Substitutions in a minibinder against mRNA interferase

The target is mRNA interferase, with the sequence: MRRGEVWVAQLNPNRGSEIGKIRPVLVIQADELTAVGDNPIIVLPITTQIYPSFKRWRISLPARDRLLKDGQIIVDQPRAIDRSRFGEGPLTTLTTDELASVEKSLKAVMGMW

The starting binder, which serves as the first template, is: SEEELFNELVRVSRRTGADKELVAYLMHIIFGYDNDEDLTPEEKALKEEAIRKAREFVKKYENQ

This is the structural model for those sequences.
Amino acid sequence: MRRGEVWVAQLNPNRGSEIGKIRPVLVIQADELTAVGDNPIIVLPITTQIYPSFKRWRISLPARDRLLKDGQIIVDQPRAIDRSRFGEGPLTTLTTDELASVEKSLKAVMGMW
Amino acid sequence: SEEELFNELVRVSRRTGADKELVAYLMHIIFGYDNDEDLTPEEKALKEEAIRKAREFVKKYENQ
């Protein structure tokens, strides 16, 4: 797993408005931290339920490679998950420009301008 | 359930290392959507076949 890769992961159990289910996720964690080994991986969930009114907090991800449907990266629900929650992958890898858009939105969501 | 299938598929795939490319393919077909309502009839048929193949994979390698 590397930063910018999309993998399938188990997000259950979840609570309330937290997004759950087995779904694609974007690995956003720095590769240096992932290389440490036994620590969790920070991800952003991806949904195929497109909400145009949230486009500032959602980044469009077109279908390509092994990702079959257009989706949106849910930037306002970052989650640290155990490595055992990951399936096989990657489904696709974000381009440098796509990843930069995610980073900009993530800073805004986190109150870091 | 899809959760049970996912867990069994991951467990067997990691234990055996078998057919990793097939497993990756099956996972994106089965789990790459939020809702089955978003699938065309052709996509639903593809998902049903992928589920059958995933169950065959788990059964084939369960005791290895």

All structures and binding effects described here are computed predictions, not measurements.

The first candidate, F6L/D34V, is very strongly disfavored by the calculation. In the template, Phe6 on the binder's first helix rests against target Val8, Ala9, Gln10, Ile22 and Gly87. Binder Asp34, in a loop, forms a salt bridge with target Arg23 and hydrogen bonds with Lys21, Thr47 and Thr48. Leucine offers less surface and valine no charge, and the candidate cannot be placed reliably on the target. Either loss could be responsible.

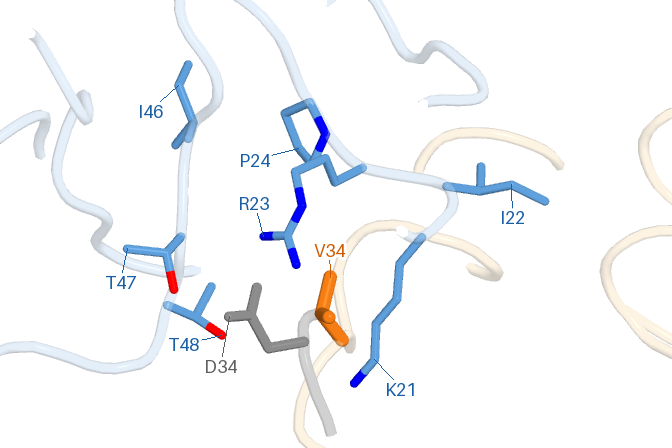
D34V, laid onto the template's pose near target Lys21, Arg23, Thr47 and Thr48, with the old side chain gray, the new one orange and target residues blue. Here and below, any dashes link polar atoms that lie close in one sampled model; some don't hold up in repeat predictions, and the text doesn't count them.

The calculation also heavily disfavors E3R/F6K. Binder Glu3, on the first helix, had hydrogen-bonded to target Gln10, but again no dependable binding mode emerges. Putting charged lysine on the largely nonpolar patch under Phe6 is a plausible cause, although the charge reversal at position 3 may contribute.

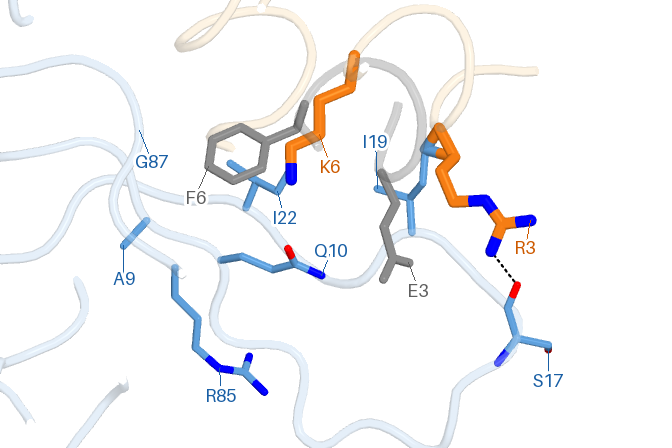
E3R/F6K, with target Ala9, Gln10, Ile22 and Gly87.

A24S leaves the prediction essentially unchanged. Ala24, on the binder's second helix, lies against target Glu88, whereas serine hydrogen-bonds to target Arg66. The new bond may only repay the cost of taking a hydroxyl out of water. The template is kept.

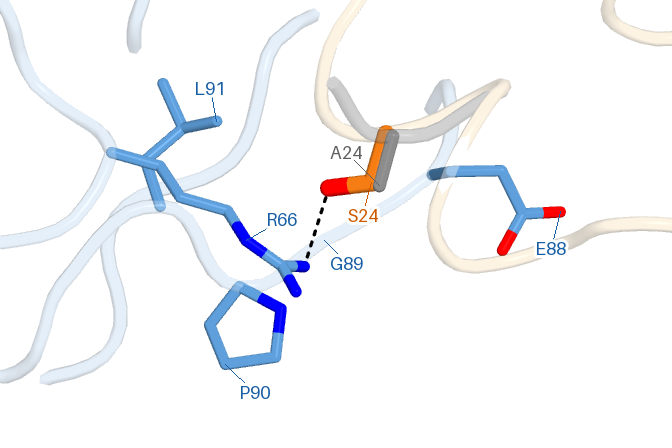
A24S, with target Arg66 and Glu88.

The pair E3Q/D34S is disfavored. Gln3 only grazes target Gln10, without the former hydrogen bond. Ser34 still bonds to target Arg23 and Thr48, but the salt bridge and the Thr47 contact disappear. A neutral hydroxyl is probably a poor replacement for a carboxylate beside arginine, though the two substitutions cannot be separated.

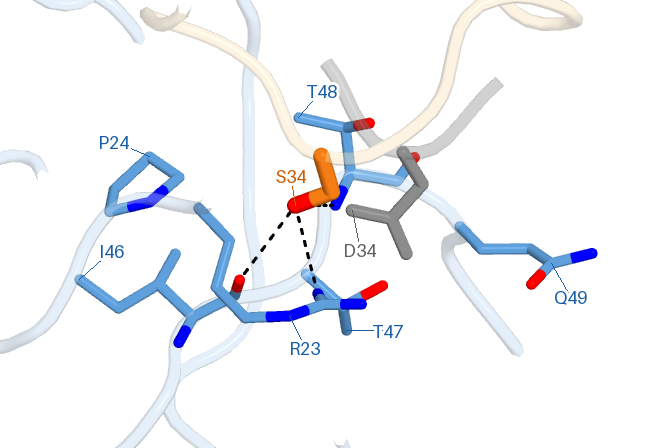
D34S, with target Arg23, Thr47 and Thr48.

With A24I, the calculation favors the candidate. Where alanine met only target Glu88, isoleucine also reaches Arg66 and Gly89. Its branched hydrocarbon likely fills space between these loop residues, since even charged side chains have nonpolar stems to lean on. Binder His28 and Asp34 gain hydrogen bonds to the target backbone, while the first helix sheds some packing. This candidate becomes the template.

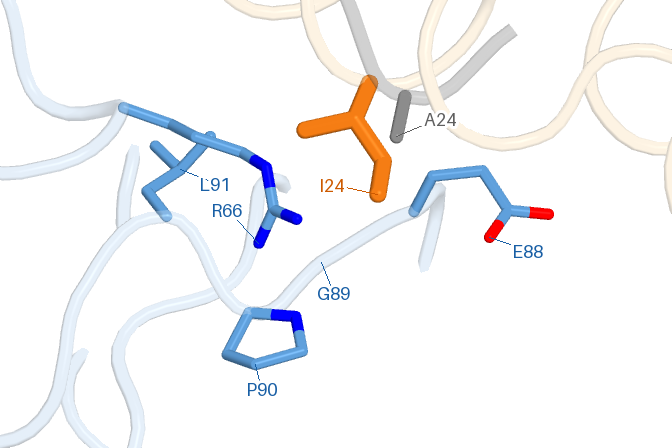
A24I, with target Arg66, Glu88 and Gly89.

D38N makes no appreciable difference. In the current template, Asp38 of the binder loop merely brushes target Lys69, and asparagine has equally faint contact with target Gln49. Its charge seems to matter little, and the substitution is not retained.

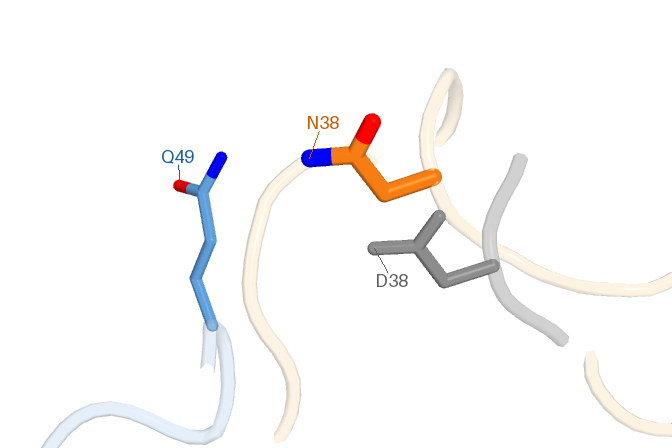
D38N, with target Gln49.

Next comes F6Y/Y33F, which the calculation favors. Tyr6 preserves the ring's packing against target Ala9, Gln10, Ile22 and Gly87, and adds hydrogen bonds to the backbone of Arg85 and Gly87. In the binder loop, Phe33 lies against target Lys69 just as tyrosine did, and Asp34 loses its bond to target Lys21. The new hydroxyl at position 6 is the likelier source of the gain, but neither substitution is tested alone. Both enter the template.

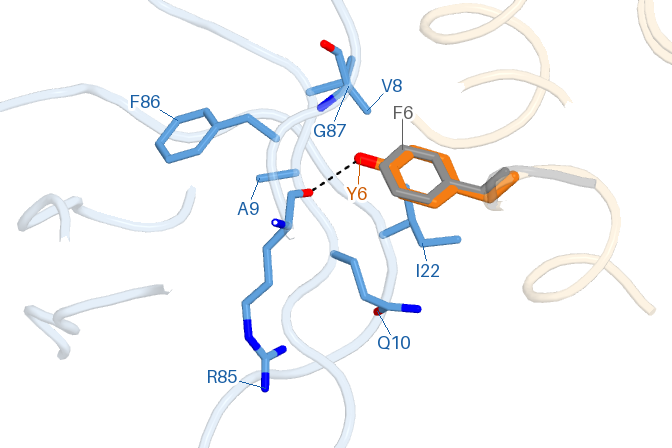
F6Y, with target Gln10, Ile22, Arg85 and Gly87.

E21A/E43F is disfavored by a wide margin. Glu21, on the binder's second helix, forms a salt bridge with target Arg66, and Glu43, on the third, forms one with target Lys69. Ala21 scarcely reaches the arginine, and Phe43 finds no lasting partner. This basic stretch of the target appears to need acidic neighbors, although the share of each bridge is unknown.

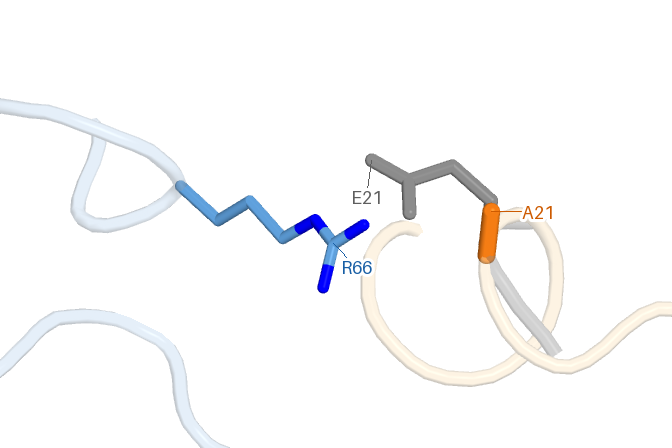
E21A, with target Arg66.

For K20A/I24A, the calculation is strongly unfavorable. Returning binder position 24 to alanine gives up the packing against target Arg66 and Gly89, consistent with the earlier benefit of isoleucine. One turn away, Lys20 and its replacement both make only marginal contact with target Glu88, but losing the positive charge may add to the penalty. Hydrogen bonds gained by binder Tyr6 and Asp34 do not compensate.

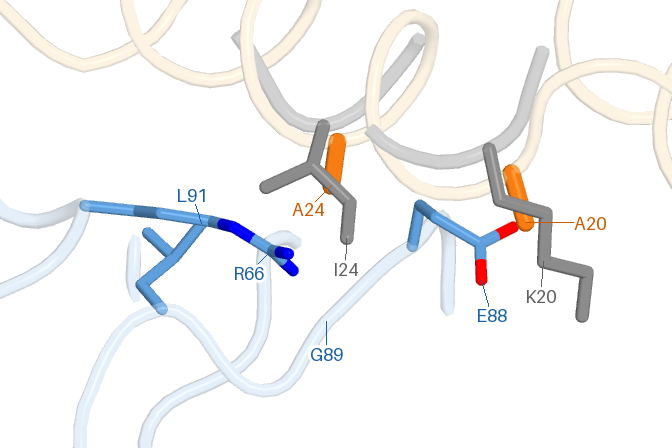
K20A/I24A, with target Arg66, Glu88 and Gly89.

The calculation disfavors R14Q/L39N. From the binder's first helix, Arg14 hydrogen-bonds to the backbone of target Arg83 and Phe86, while the shorter glutamine hardly reaches Phe86. In the binder loop, Leu39 has no persistent target contact and Asn39 only skims target Lys69. The lost arginine bonds are the more evident explanation, though an effect of leucine on the binder's own fold cannot be excluded.

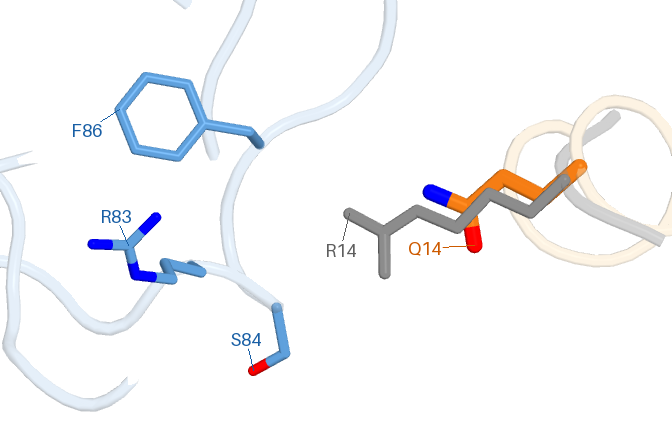
R14Q, with target Arg83, Ser84 and Phe86.

D38N, tried on the updated template, is again neither favored nor disfavored. Neither side chain holds a contact with the target, and a hydrogen bond between binder Glu3 and target Asn12 disappears without evident cost. Asp38 stays.

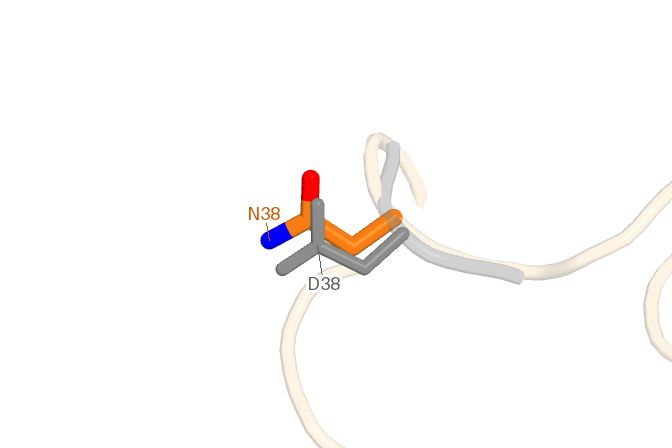
D38N, with no target residue near enough to be drawn.

On its own, K20A is disfavored, though less severely than in combination with I24A. Binder Lys20 lies at the edge of contact with target Glu88, and alanine makes no stable contact. So small a difference hardly explains the outcome, but attraction between opposite charges can act without close packing.

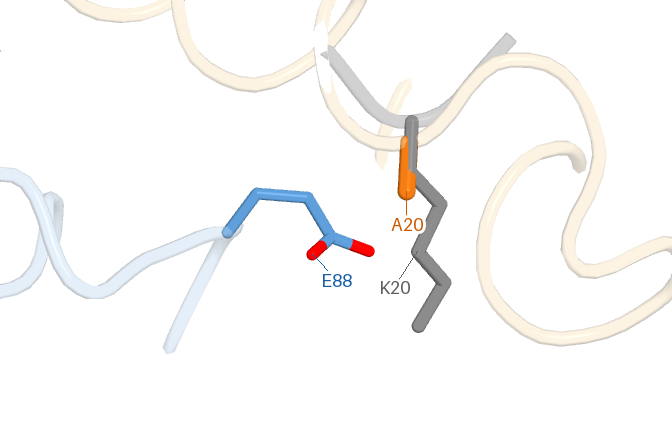
K20A, with target Glu88.

V10Q comes out about level with the template. Val10, on the binder's first helix, lightly touches target Phe86 and Gly87, while glutamine hydrogen-bonds to the backbone of Ser84 and Phe86. As with Ser24, new polar contacts bring no net gain, perhaps because they replace bonds to water. Valine is kept.

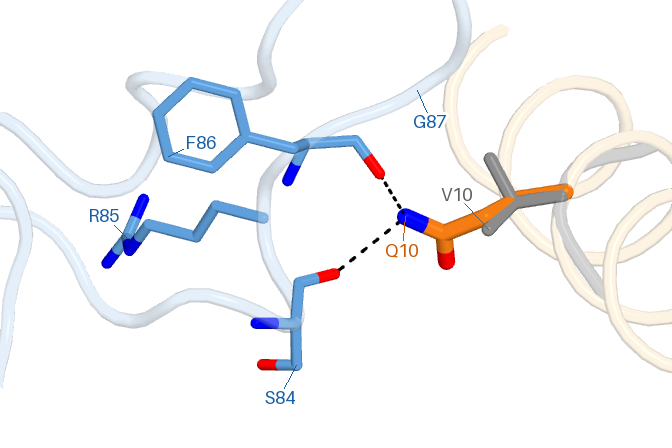
V10Q, with target Ser84, Phe86 and Gly87.

The calculation favors H28A. His28, on the binder's second helix, contacts target Leu67, Leu68 and Leu91 and hydrogen-bonds to the Leu68 backbone. Alanine gives up that bond and sits against target Arg66 and Leu91. Other contacts shift: binder Phe31 gains target Val8, Arg14 regains Ser84, and Tyr25 moves from Leu68 to Arg66, which Ile24 releases. Removing a bulky polar ring from among leucines may let the helix settle more comfortably. Ala28 joins the template.

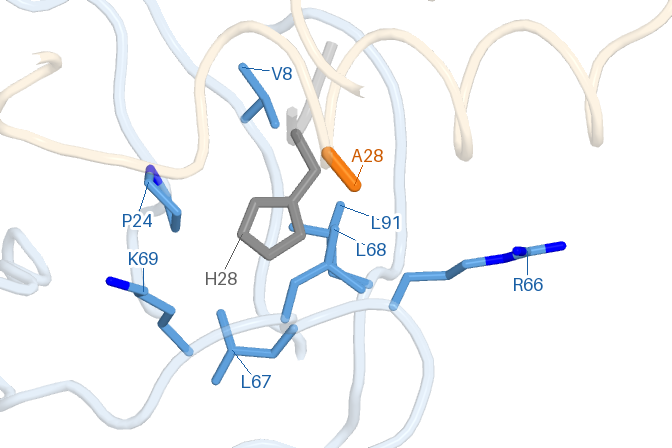
H28A, with target Arg66, Leu67, Leu68 and Leu91.

Y25R/F31Y, a pair on the binder's second helix, is favored as well. Tyr25 had leaned on target Arg66, whereas Arg25 has no sustained target contact, and binder Ile24 now recovers its packing against Arg66. Tyr31 covers target Val8 and Ile22 as phenylalanine did, with no new hydrogen bond to the target. These contacts do not clearly explain the gain or assign it to either substitution. Both are carried forward.

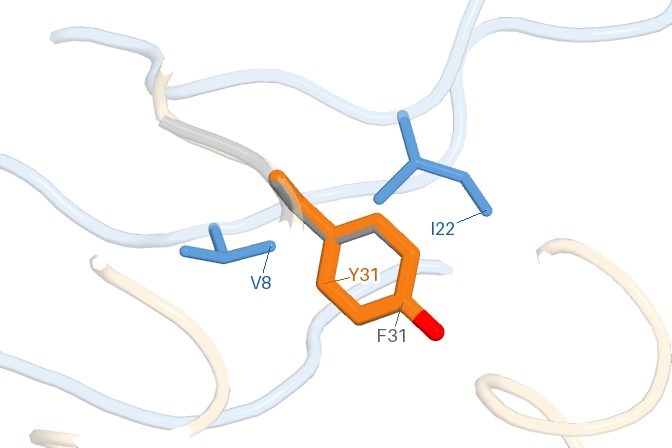
F31Y, with target Val8 and Ile22.

S13G/Y31L is sharply disfavored by the calculation. Ser13, on the binder's first helix, had hydrogen-bonded to target Glu88, and glycine both removes the hydroxyl and tends to destabilize helices. Leucine lacks the broad ring that Tyr31 lays over target Val8 and Ile22. No trustworthy arrangement of the complex is found, and either change may be the cause.

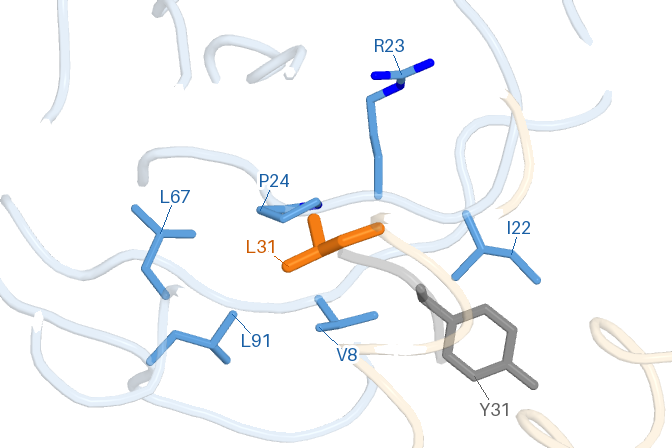
Y31L, laid onto the template's pose near target Val8 and Ile22.

The best design overall carries F6Y/A24I/Y25R/H28A/F31Y/Y33F. It is greatly favored over the starting binder, and its interface is modelled with confidence. Its sequence is: SEEELYNELVRVSRRTGADKELVIRLMAIIYGFDNDEDLTPEEKALKEEAIRKAREFVKKYENQ

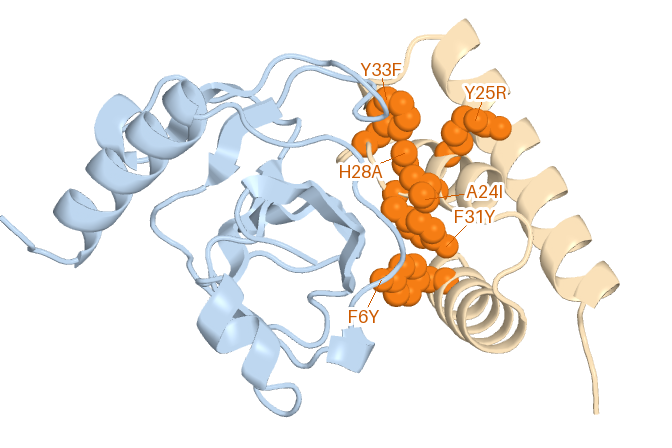
The final complex, with the target pale blue, the binder pale orange and side chains that differ from the start as orange spheres.

Against this target, the predictions favor aromatic rings at binder positions 6 and 31, over target Val8 and Ile22, with tyrosine at 6 also bonding to the backbone of Arg85 and Gly87. On the second helix, they favor a branched nonpolar side chain at 24, against target Arg66, Glu88 and Gly89, and a small one at 28, beside Leu91.

Around this core, the preferred designs complement the target's charges. Binder Asp34, Glu21 and Glu43 meet target Arg23, Arg66 and Lys69, respectively. Binder Lys20 forms a salt bridge with target Glu88 in the final model, Ser13 hydrogen-bonds to the same glutamate, and Arg14 holds the backbone of target Arg83 and Phe86.

The calculations argue against shrinking position 24, restoring histidine at 28 or removing Lys20. They also discourage replacing the aromatic rings with nonaromatic side chains or stripping the other polar anchors, although that evidence comes from paired substitutions. Extra hydrogen bonds from Gln10 or Ser24 on the binder, and the choice between aspartate and asparagine at 38, make little predicted difference.